Designing a nanobody against a glutathione S-transferase domain-containing protein

Target, a glutathione S-transferase domain-containing protein from Pseudomonadota (possibly a single domain of it): MTIRFYDLVGTDQRRMSPYGWRVRMALAHKGLDSEWVPVRFTDKEIIGFSGQKLVPVLVDGDTTIHDSWAIVNHLETAYPDRPSIFGDSGGKALAEFVMHWTNTQVHPHLIKLILGDVFRIVLPEDQSYFRESREKRFGMTLEAFTDQSPERLAAFRAALEPMRLCLASRPYLAGAAPSYADYALFGSLQWARCGSPLKLLDPSDPLYGWRQRLLESFDGMPGKAVGFAA

Starting binder, a 118-residue nanobody: QVQLQESGGGLVQPGGSLRLSCAASGSTLSIYAMGWYRQVPGKERELVATILSDGTTNFADSARGRFTISRGNAKNTVYLQMNNLKPEDTAVYYCWSDRDGFASPETWGQGTQVTVSS

The predicted pose of the binder on its target:
Amino acid sequence: MTIRFYDLVGTDQRRMSPYGWRVRMALAHKGLDSEWVPVRFTDKEIIGFSGQKLVPVLVDGDTTIHDSWAIVNHLETAYPDRPSIFGDSGGKALAEFVMHWTNTQVHPHLIKLILGDVFRIVLPEDQSYFRESREKRFGMTLEAFTDQSPERLAAFRAALEPMRLCLASRPYLAGAAPSYADYALFGSLQWARCGSPLKLLDPSDPLYGWRQRLLESFDGMPGKAVGFAA
Amino acid sequence: QVQLQESGGGLVQPGGSLRLSCAASGSTLSIYAMGWYRQVPGKERELVATILSDGTTNFADSARGRFTISRGNAKNTVYLQMNNLKPEDTAVYYCWSDRDGFASPETWGQGTQVTVSS
């Protein structure tokens, strides 16, 4: 049975979505094969069957699911004989917290840091749309919006402190093995690696080692994806 | 999916004030950018004000100094305080949101009429 996974594409087949990476890690965790269907910013018609325009979208047999959180919950319930994405009974609640924390406390720093770099790896046929729509939304140029100052980088690194403190005593958030709690933040860092050469993490940071372990997971699948050196 | 509901529009005399509000609901509580556009019949929607999740704001020149924008604590609610209103501010005001600041298409409310007339 082939799962189809609709997600954004950039130059050189870059997988350029933080939410898409959360789903890719969950699929790998379950040991599920999938077919990636690339979606361009300017051709969202390819997911029109889903009744909405956000990626990722997953098709599993007769079931169509959109939204990364809904997708991973579908995978957990539909494939109970495969390794749990959340781990123990508290793992789903932990993962949900980390997802909301990432979306509200980490993403705002990341977008300011890297959006200009991400623009450079958007497909050429999408670049006019990407620049024009974001500049209209924010009321400033992509260049004025993007801020890679030491102060912004420090603010990003400071925002990660709760995760860093947890990882001081264990290799993954939920313990000895990775779970969706890790993938919720990792998806954003993998998006950044695919889209920007900016060095987000100091090599001495416990998070650097944690990210490296995840890049090497699943036969190196995340690390082999086209991107910049971490 | 995010759904947006505007309120606070109405009729006001020149020099008066109105406060528009917009509440976002749905399966997500995290919205990167929210804001307001307005539309006069026969013209394109134009930006009035935007507020990002880190509190950064931006205003069109026509609104700068007269309007303020804010977000409610722990709520996906945005407010537009409009002071010293002028007849040229008459328009339908649309709440707008961008969930992730990156890949999301725009989400729009149904609009609320603001009429400035003596």
């Amino acid at each position: 049975m082939t799962i189809r996974f609709y997600d954004l594409v950039g130059t050189d087949q870059r997988r350029m979505s933080p939410y898409g990476w959360r789903v890719r890690m969950a699929l790998a965790h379950k040991g599920l094969d999938s077919e990636w269907v690339p979606v361009r910013f300017t051709d969202k018609e390819i997911i029109g069957f889903s009744g909405q325009k956000l990626v990722p979208v997953l098709v599993d047999g007769d079931t169509t699911i959109h939204d990364s959180w809904a997708i991973v919950n579908h995978l957990e319930t539909a494939y109970p004989d495969r390794p749990s994405i959340f781990g123990d009974s508290g793992g789903k609640a932990l993962a949900e917290f980390v997802m909301h924390w990432t979306n509200t406390q980490v993403h705002p720093h990341l977008i300011k840091l890297i959006l200009g770099d991400v623009f450079r790896i958007v497909l050429p046929e999408d670049q006019s749309y990407f620049r024009e729509s974001r500049e209209k939304r924010f009321g400033m140029t992509l260049e004025a919006f993007t801020d890679q100052s030491p102060e912004r980088l420090a603010a990003f690194r400071a925002a990660l402190e709760p995760m860093r403190l947890c990882l001081a005593s264990r290799p993954y958030l939920a313990g000895a093995a990775p779970s969706y709690a890790d993938y919720a933040l990792f998806g954003s860092l993998q998006w950044a690696r695919c889209g920007s050469p900016l060095k987000l993490l100091d090599p001495s940071d416990p998070l650097y080692g944690w990210r490296q372990r995840l890049l090497e997971s699943f036969d190196g699948m995340p690390g082999k994806a086209v991107g910049f050196a971490a | 999916q995010v759904q947006l509901q505007e309120s606070g529009g109405g009729l006001v005399q020149p020099g008066g004030s109105l406060r528009l509000s917009c509440a976002a609901s749905g399966s997500t509580l995290s919205i990167y950018a929210m804001g307001w556009y307005r539309q006069v019949p026969g013209k394109e929607r134009e930006l009035v004000a935007t507020i990002l999740s880190d509190g950064t704001t931006n205003f069109a020149d026509s609104a700068r100094g007269r309007f303020t924008i804010s977000r409610g604590n722990a709520k996906n609610t945005v407010y537009l305080q409009m002071n010293n209103l002028k007849p040229e501010d008459t328009a339908v005001y649309y709440c707008w949101s961008d969930r992730d600041g990156f890949a999301s298409p725009e989400t729009w409310g149904q609009g609320t009429q603001v009429t400035v007339s003596s």

The site is largely helical. The nanobody's CDR1 and CDR2 loops meet target residues including P108, I111, K112, F138 and F145, while CDR3 reaches the target's Y19, L54, R137 and a hydrophobic pocket that includes F41, F130 and W191. Numbering is sequential along each chain.

All structures and outcomes here come from a structural model and have not been verified by measurement. Each trial makes its swaps in the incumbent, the best binder so far.

1. Claim: the L52F and A103G variant is expected to bind about as well as the starting design. True or false? Prediction: false; it binds worse. In CDR2, F52 keeps leucine's contact with target F138 and adds target F145. In CDR3, G103 only grazes the target, as alanine did. These contacts do not explain the loss, though glycine may make the loop floppier. The starting design remains the incumbent.

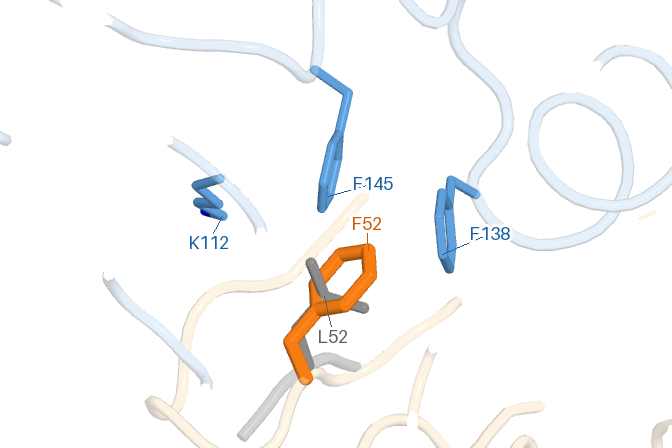
L52F beside target K112, F138 and F145, with the old side chain gray, the new one orange and target residues blue. These views use one predicted model apiece and draw its polar contacts as dashes; the discussion ignores those that don't recur across predictions.

2. If the T56S and R99E variant were made, would it lose grip on the target? Prediction: yes, its grip loosens greatly. CDR2's T56 hydrogen-bonds to target K112 and CDR3's R99 forms a salt bridge with target D67, whereas neither replacement holds a lasting contact. Glutamate may also be repelled by that aspartate. Both swaps are dropped.

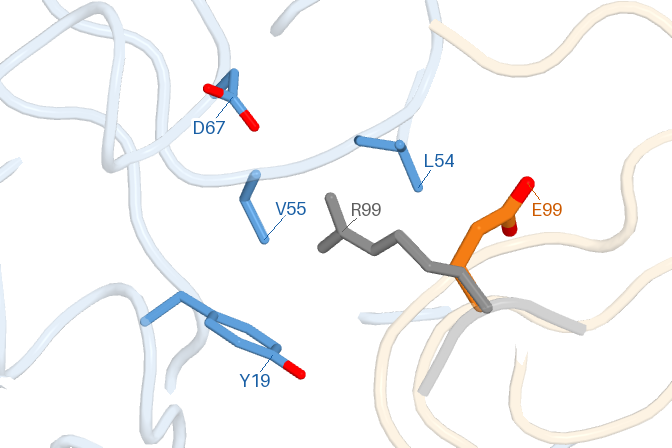
R99E with target Y19, L54, V55 and D67.

3. True or false: L29Y with Y32L would cost the binder some of its modelled binding. Prediction: false; it gains binding. In CDR1, Y29 brushes target D67, and L32 stays against target P108 and I111 while giving up F138 and F145. Binder A33 now meets target F138 and binder S30 meets target T104, although binder R99 loses its salt bridge. The smaller leucine may let the loop settle closer, but neither swap can be credited alone. Both enter the incumbent.

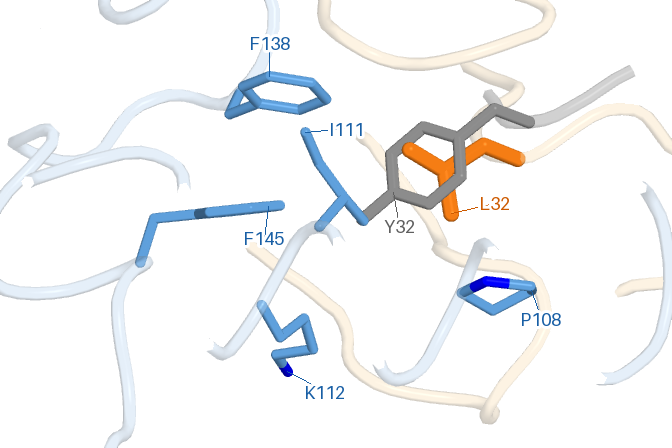
Y32L among target P108, I111, K112, F138 and F145.

4. Would D54Y with N58F help or hurt the interaction? Prediction: hurt, badly. In the incumbent's CDR2, D54 pairs with the positive charges of target K112 and R152, and N58 hydrogen-bonds to the backbone of target F138 and G139. The variant cannot be placed reliably, so its contacts are unknown. Losing the aspartate's charge is a plausible cause. The incumbent stands.

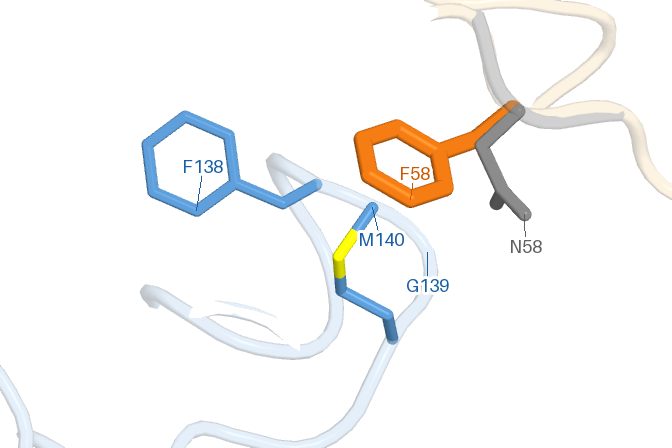
N58F near target F138, G139 and M140, with the variant laid onto the earlier design's pose.

5. Is the D100W and A103Q variant a stronger or weaker binder than the incumbent? Prediction: much weaker. CDR3's D100 lies against target Y19 and H107, with hydrogen bonds to both, while binder A103 skims target L8, F41, L54 and R134. No dependable pose emerges for the variant, perhaps because the larger side chains crowd this region. Neither swap is kept.

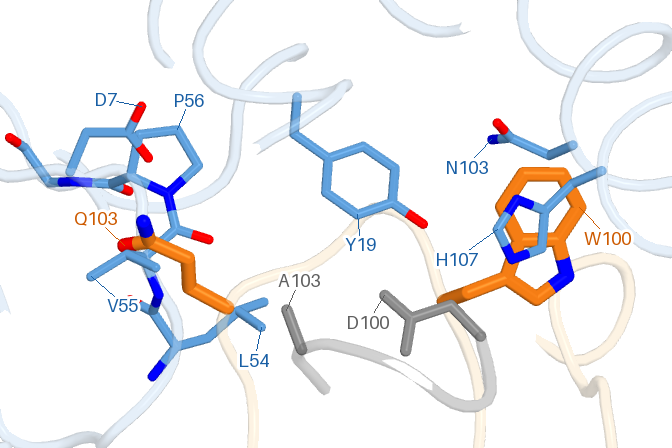
D100W and A103Q overlaid on the earlier design's pose, near target Y19, L54, V55 and H107.

6. Claim: the N58A and P105L variant and the incumbent are expected to bind about equally. True or false? Prediction: false; the variant binds better. CDR2's A58 gives up asparagine's hydrogen bonds but still rests on target G139, and binder T50 gains contacts with target R137 and F138. In CDR3, L105 covers target K53 as well as L54, which proline already reached. The added packing may outweigh the lost bonds. Both swaps are carried forward.

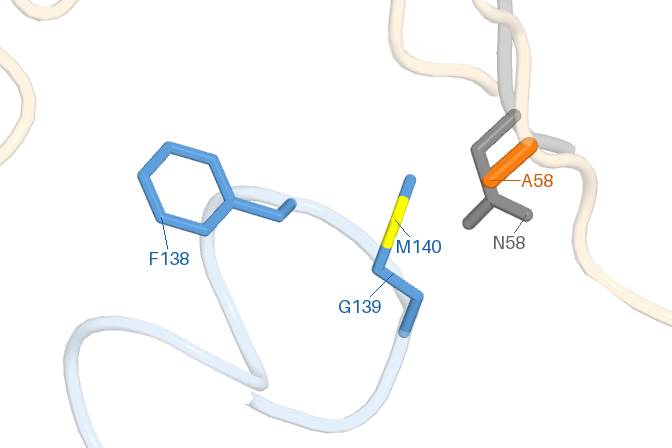
N58A beside target F138, G139 and M140.

7. Would a variant with F102I and A103K lose grip on the target? Prediction: yes, by a wide margin. CDR3's F102 fills the pocket of target L8, M16, P18, F41, V118, F130 and W191. Isoleucine retains only P18 and W191 of these, meets target H107 and I111 instead, and loses the backbone hydrogen bond to target R134. Binder K103 gains a salt bridge with target D67, which apparently cannot make up for a poorly filled pocket. The incumbent is unchanged.

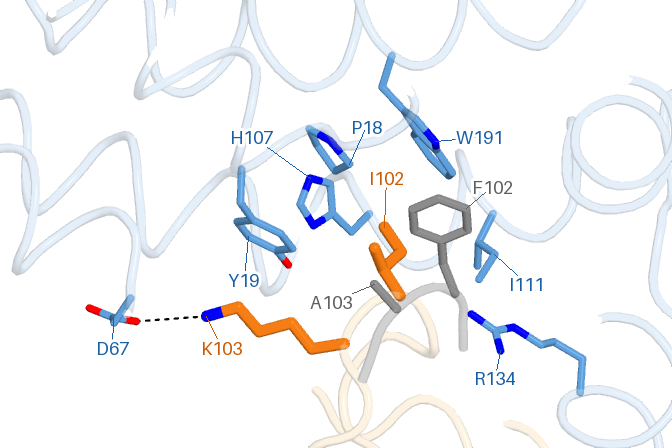
F102I and A103K with target P18, Y19, D67, H107, I111, R134 and W191.

8. True or false: Y29D with W96L would cost some computed binding. Prediction: false; binding improves. Where CDR1's tyrosine only brushed the surface, D29 hydrogen-bonds to target H100 and N103, polar partners suited to a short carboxylate. At the base of CDR3, L96 rests on target R137 as tryptophan did, and binder T56 regains a hydrogen bond to target K112. The new bonds may explain the gain, though the swaps are not tested separately. Both join the incumbent.

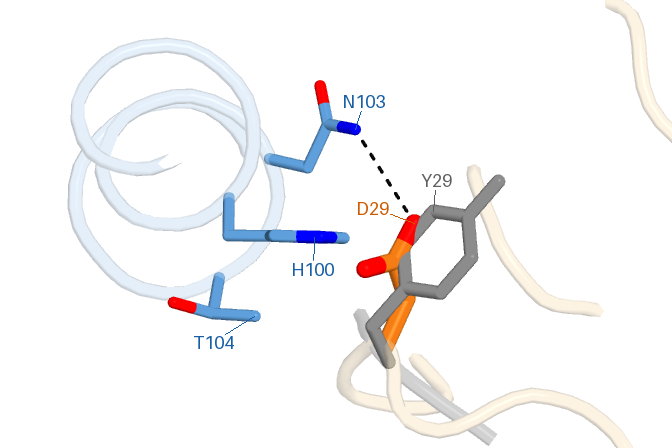
Y29D with target H100, N103 and T104.

9. Would L96I with A103K help or hurt the interaction? Prediction: hurt, considerably. In CDR3, I96 adds target K136 to its contact with R137, and K103 stays on target Y19 while bonding to the backbone of target V55. Elsewhere, binder L32 leaves target P108 and binder T56 releases target K112. The local gains may come at the price of shifting the other loops. Both swaps are discarded.

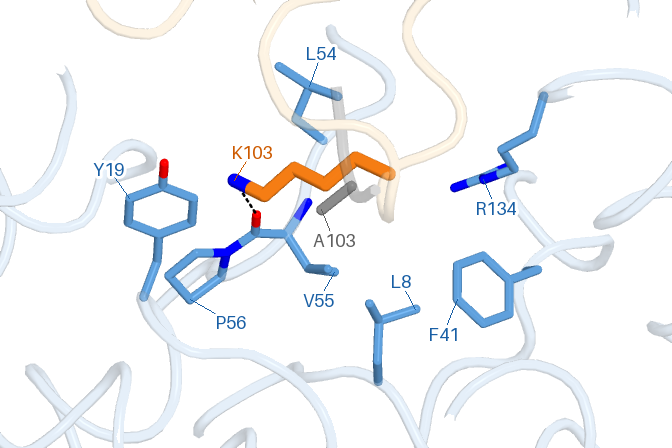
A103K near target Y19, F41, L54 and V55.

10. Is the S104L and L105G variant stronger or weaker than the incumbent? Prediction: far weaker. CDR3 rearranges: L104 reaches target F41, K44, I47 and K53, while G105 takes over serine's backbone bond to target R137 and loses leucine's packing on target K53 and L54. Binder F102 slips away from target M16 and F130, so a disturbed pocket may cancel the new contacts. The incumbent stays.

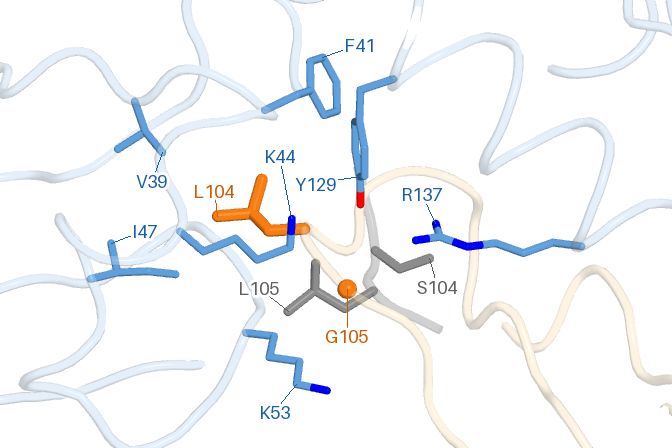
S104L and L105G near target F41, K44, I47, K53 and R137, with the old binder laid onto the new pose.

11. Claim: the A58Q and L105G variant is expected to match the incumbent's binding. True or false? Prediction: false; it binds far worse. CDR2's Q58 meets target M140 in place of G139, while binder T50 loses target F138 and binder D54 loses target R152. CDR3's G105 has no side chain to cover target K53 and scarcely reaches target L54. Either swap could be responsible, and neither is retained.

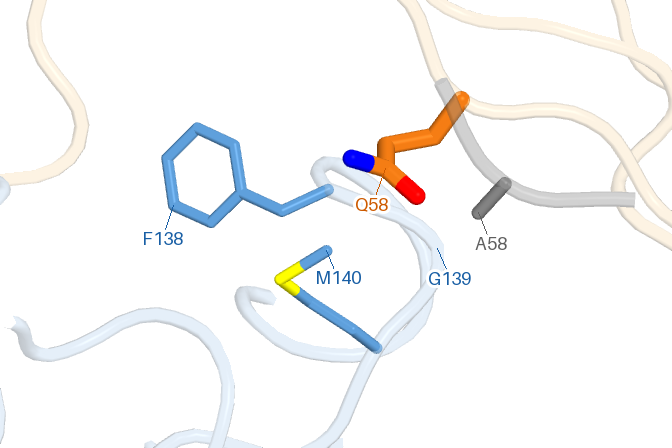
A58Q beside target F138, G139 and M140.

12. If L32N and L52T were introduced, would the binder lose grip? Prediction: yes, its grip loosens sharply. CDR1's L32 sits on target P108, I111 and F145, and CDR2's L52 on target M140 and F145. The model finds no trustworthy placement for the variant, but polar replacements probably suit this greasy patch poorly. Both leucines stay.

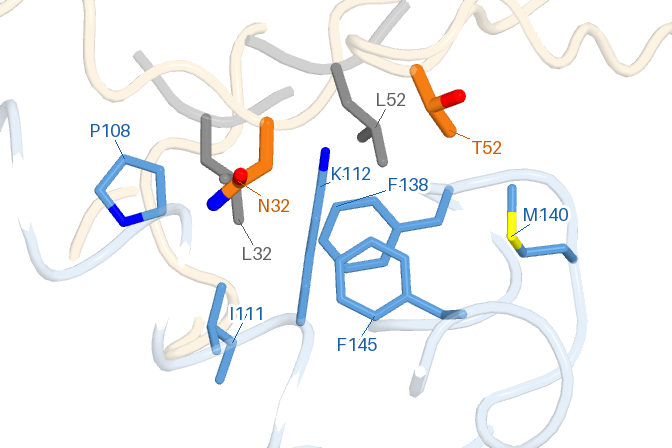
L32N and L52T with target P108, I111, M140 and F145.

13. True or false: D54Q with F102Y would cost some modelled binding. Prediction: true; a great deal is lost. Glutamine removes the CDR2 charge that pairs with target K112 and R152, and tyrosine adds a hydroxyl to the CDR3 ring occupying the hydrophobic pocket. Either could be costly, and the variant's pose is too uncertain to say which. The incumbent holds.

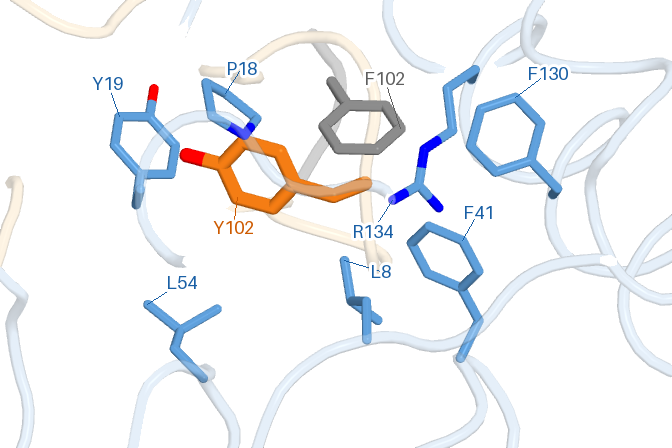
F102Y overlaid on the earlier design's pose, among target L8, P18, F41 and F130.

14. Would D100L with E106L help or hurt the interaction? Prediction: hurt, severely. In CDR3, D100 hydrogen-bonds to target Y19, and E106 forms salt bridges with target K136 and R137. A leucine side chain can do neither job, which may explain the result, although there is no reliable complex to inspect. Both acidic residues remain.

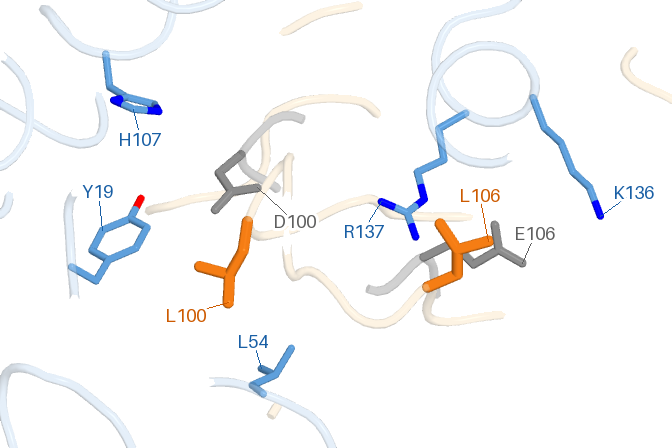
D100L and E106L with target Y19, L54, H107, K136 and R137.

15. Is the A58N and D100E variant a stronger or weaker binder than the incumbent? Prediction: much weaker. Its position on the target is unresolved. Asparagine at binder position 58, beside target G139, allowed a defined pose in earlier designs, so suspicion falls on D100E. Glutamate keeps the charge but may be too long for aspartate's place against target Y19 and H107. Neither swap is adopted.

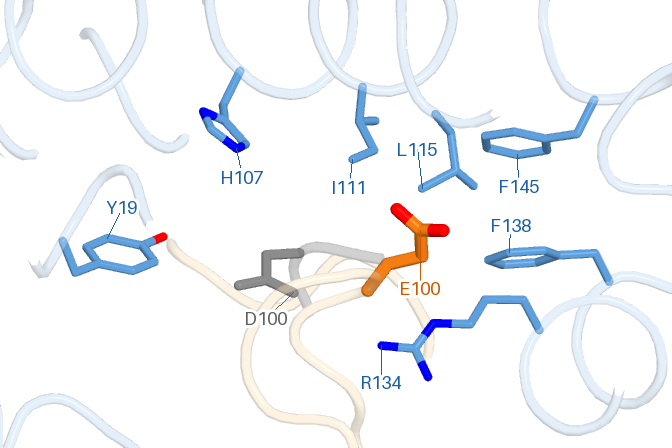
D100E near target Y19, H107, I111 and R134.

16. Claim: the L32F and L52T variant and the incumbent are expected to bind about equally. True or false? Prediction: false; the variant binds far worse. CDR1's F32 keeps leucine's partners and adds target F138, but CDR2's T52 loses target M140 and only skims F145. Binder D100 also loses its hydrogen bonds, and binder E106 its bridge to target K136. L52T is shared with trial 12, which suggests, without proving, that this leucine matters. The swaps are set aside.

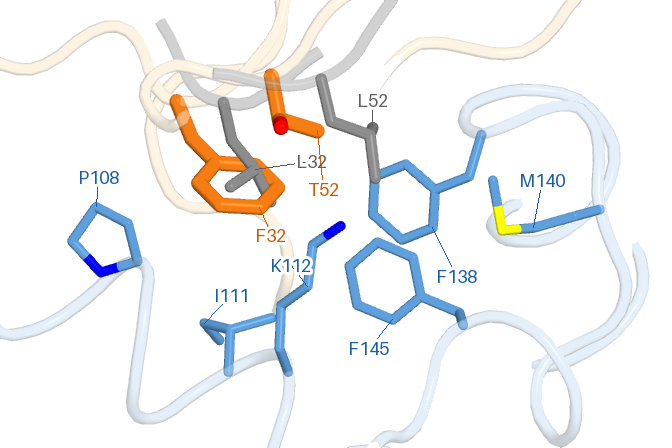
L32F and L52T with target P108, I111, F138, M140 and F145.

The best design overall comes from trial 8 and differs from the start by L29D, Y32L, N58A, W96L and P105L. It is predicted to bind far better than the starting nanobody, with a confidently modelled interface.

Final sequence: QVQLQESGGGLVQPGGSLRLSCAASGSTDSILAMGWYRQVPGKERELVATILSDGTTAFADSARGRFTISRGNAKNTVYLQMNNLKPEDTAVYYCLSDRDGFASLETWGQGTQVTVSS

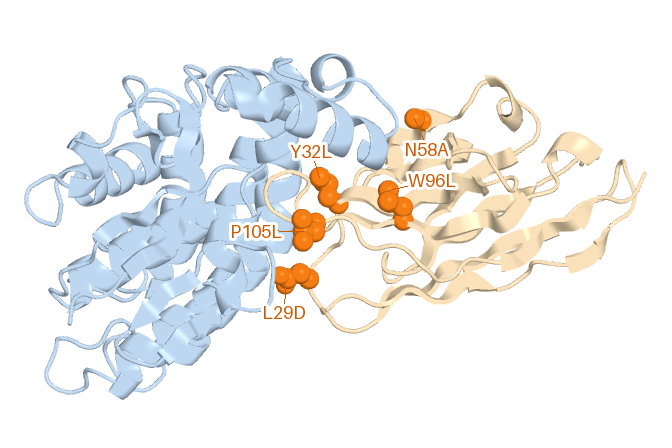
The whole final complex, with the target pale blue, the binder pale orange and side chains that differ from the start as orange spheres.

What does this target want from a binder? The predictions favor phenylalanine at binder position 102 for the hydrophobic pocket and aspartate at 100 for target Y19 and H107. They favor acidic residues opposite the target's positive charges: binder D54 for K112 and R152, and binder D98 and E106 around R137. Leucines at binder positions 32 and 52 suit the nonpolar patch around target F145, and leucine at 105 covers target K53 and L54. Binder D29, A58 and L96 also belong to favored combinations.

The predictions disfavor removing those acidic charges, putting polar residues on the nonpolar patch, replacing binder D100 or F102 even conservatively, and placing long side chains at binder positions 58 or 103 or glycine at 105. Because the swaps come in pairs, each of these single-position preferences remains an inference.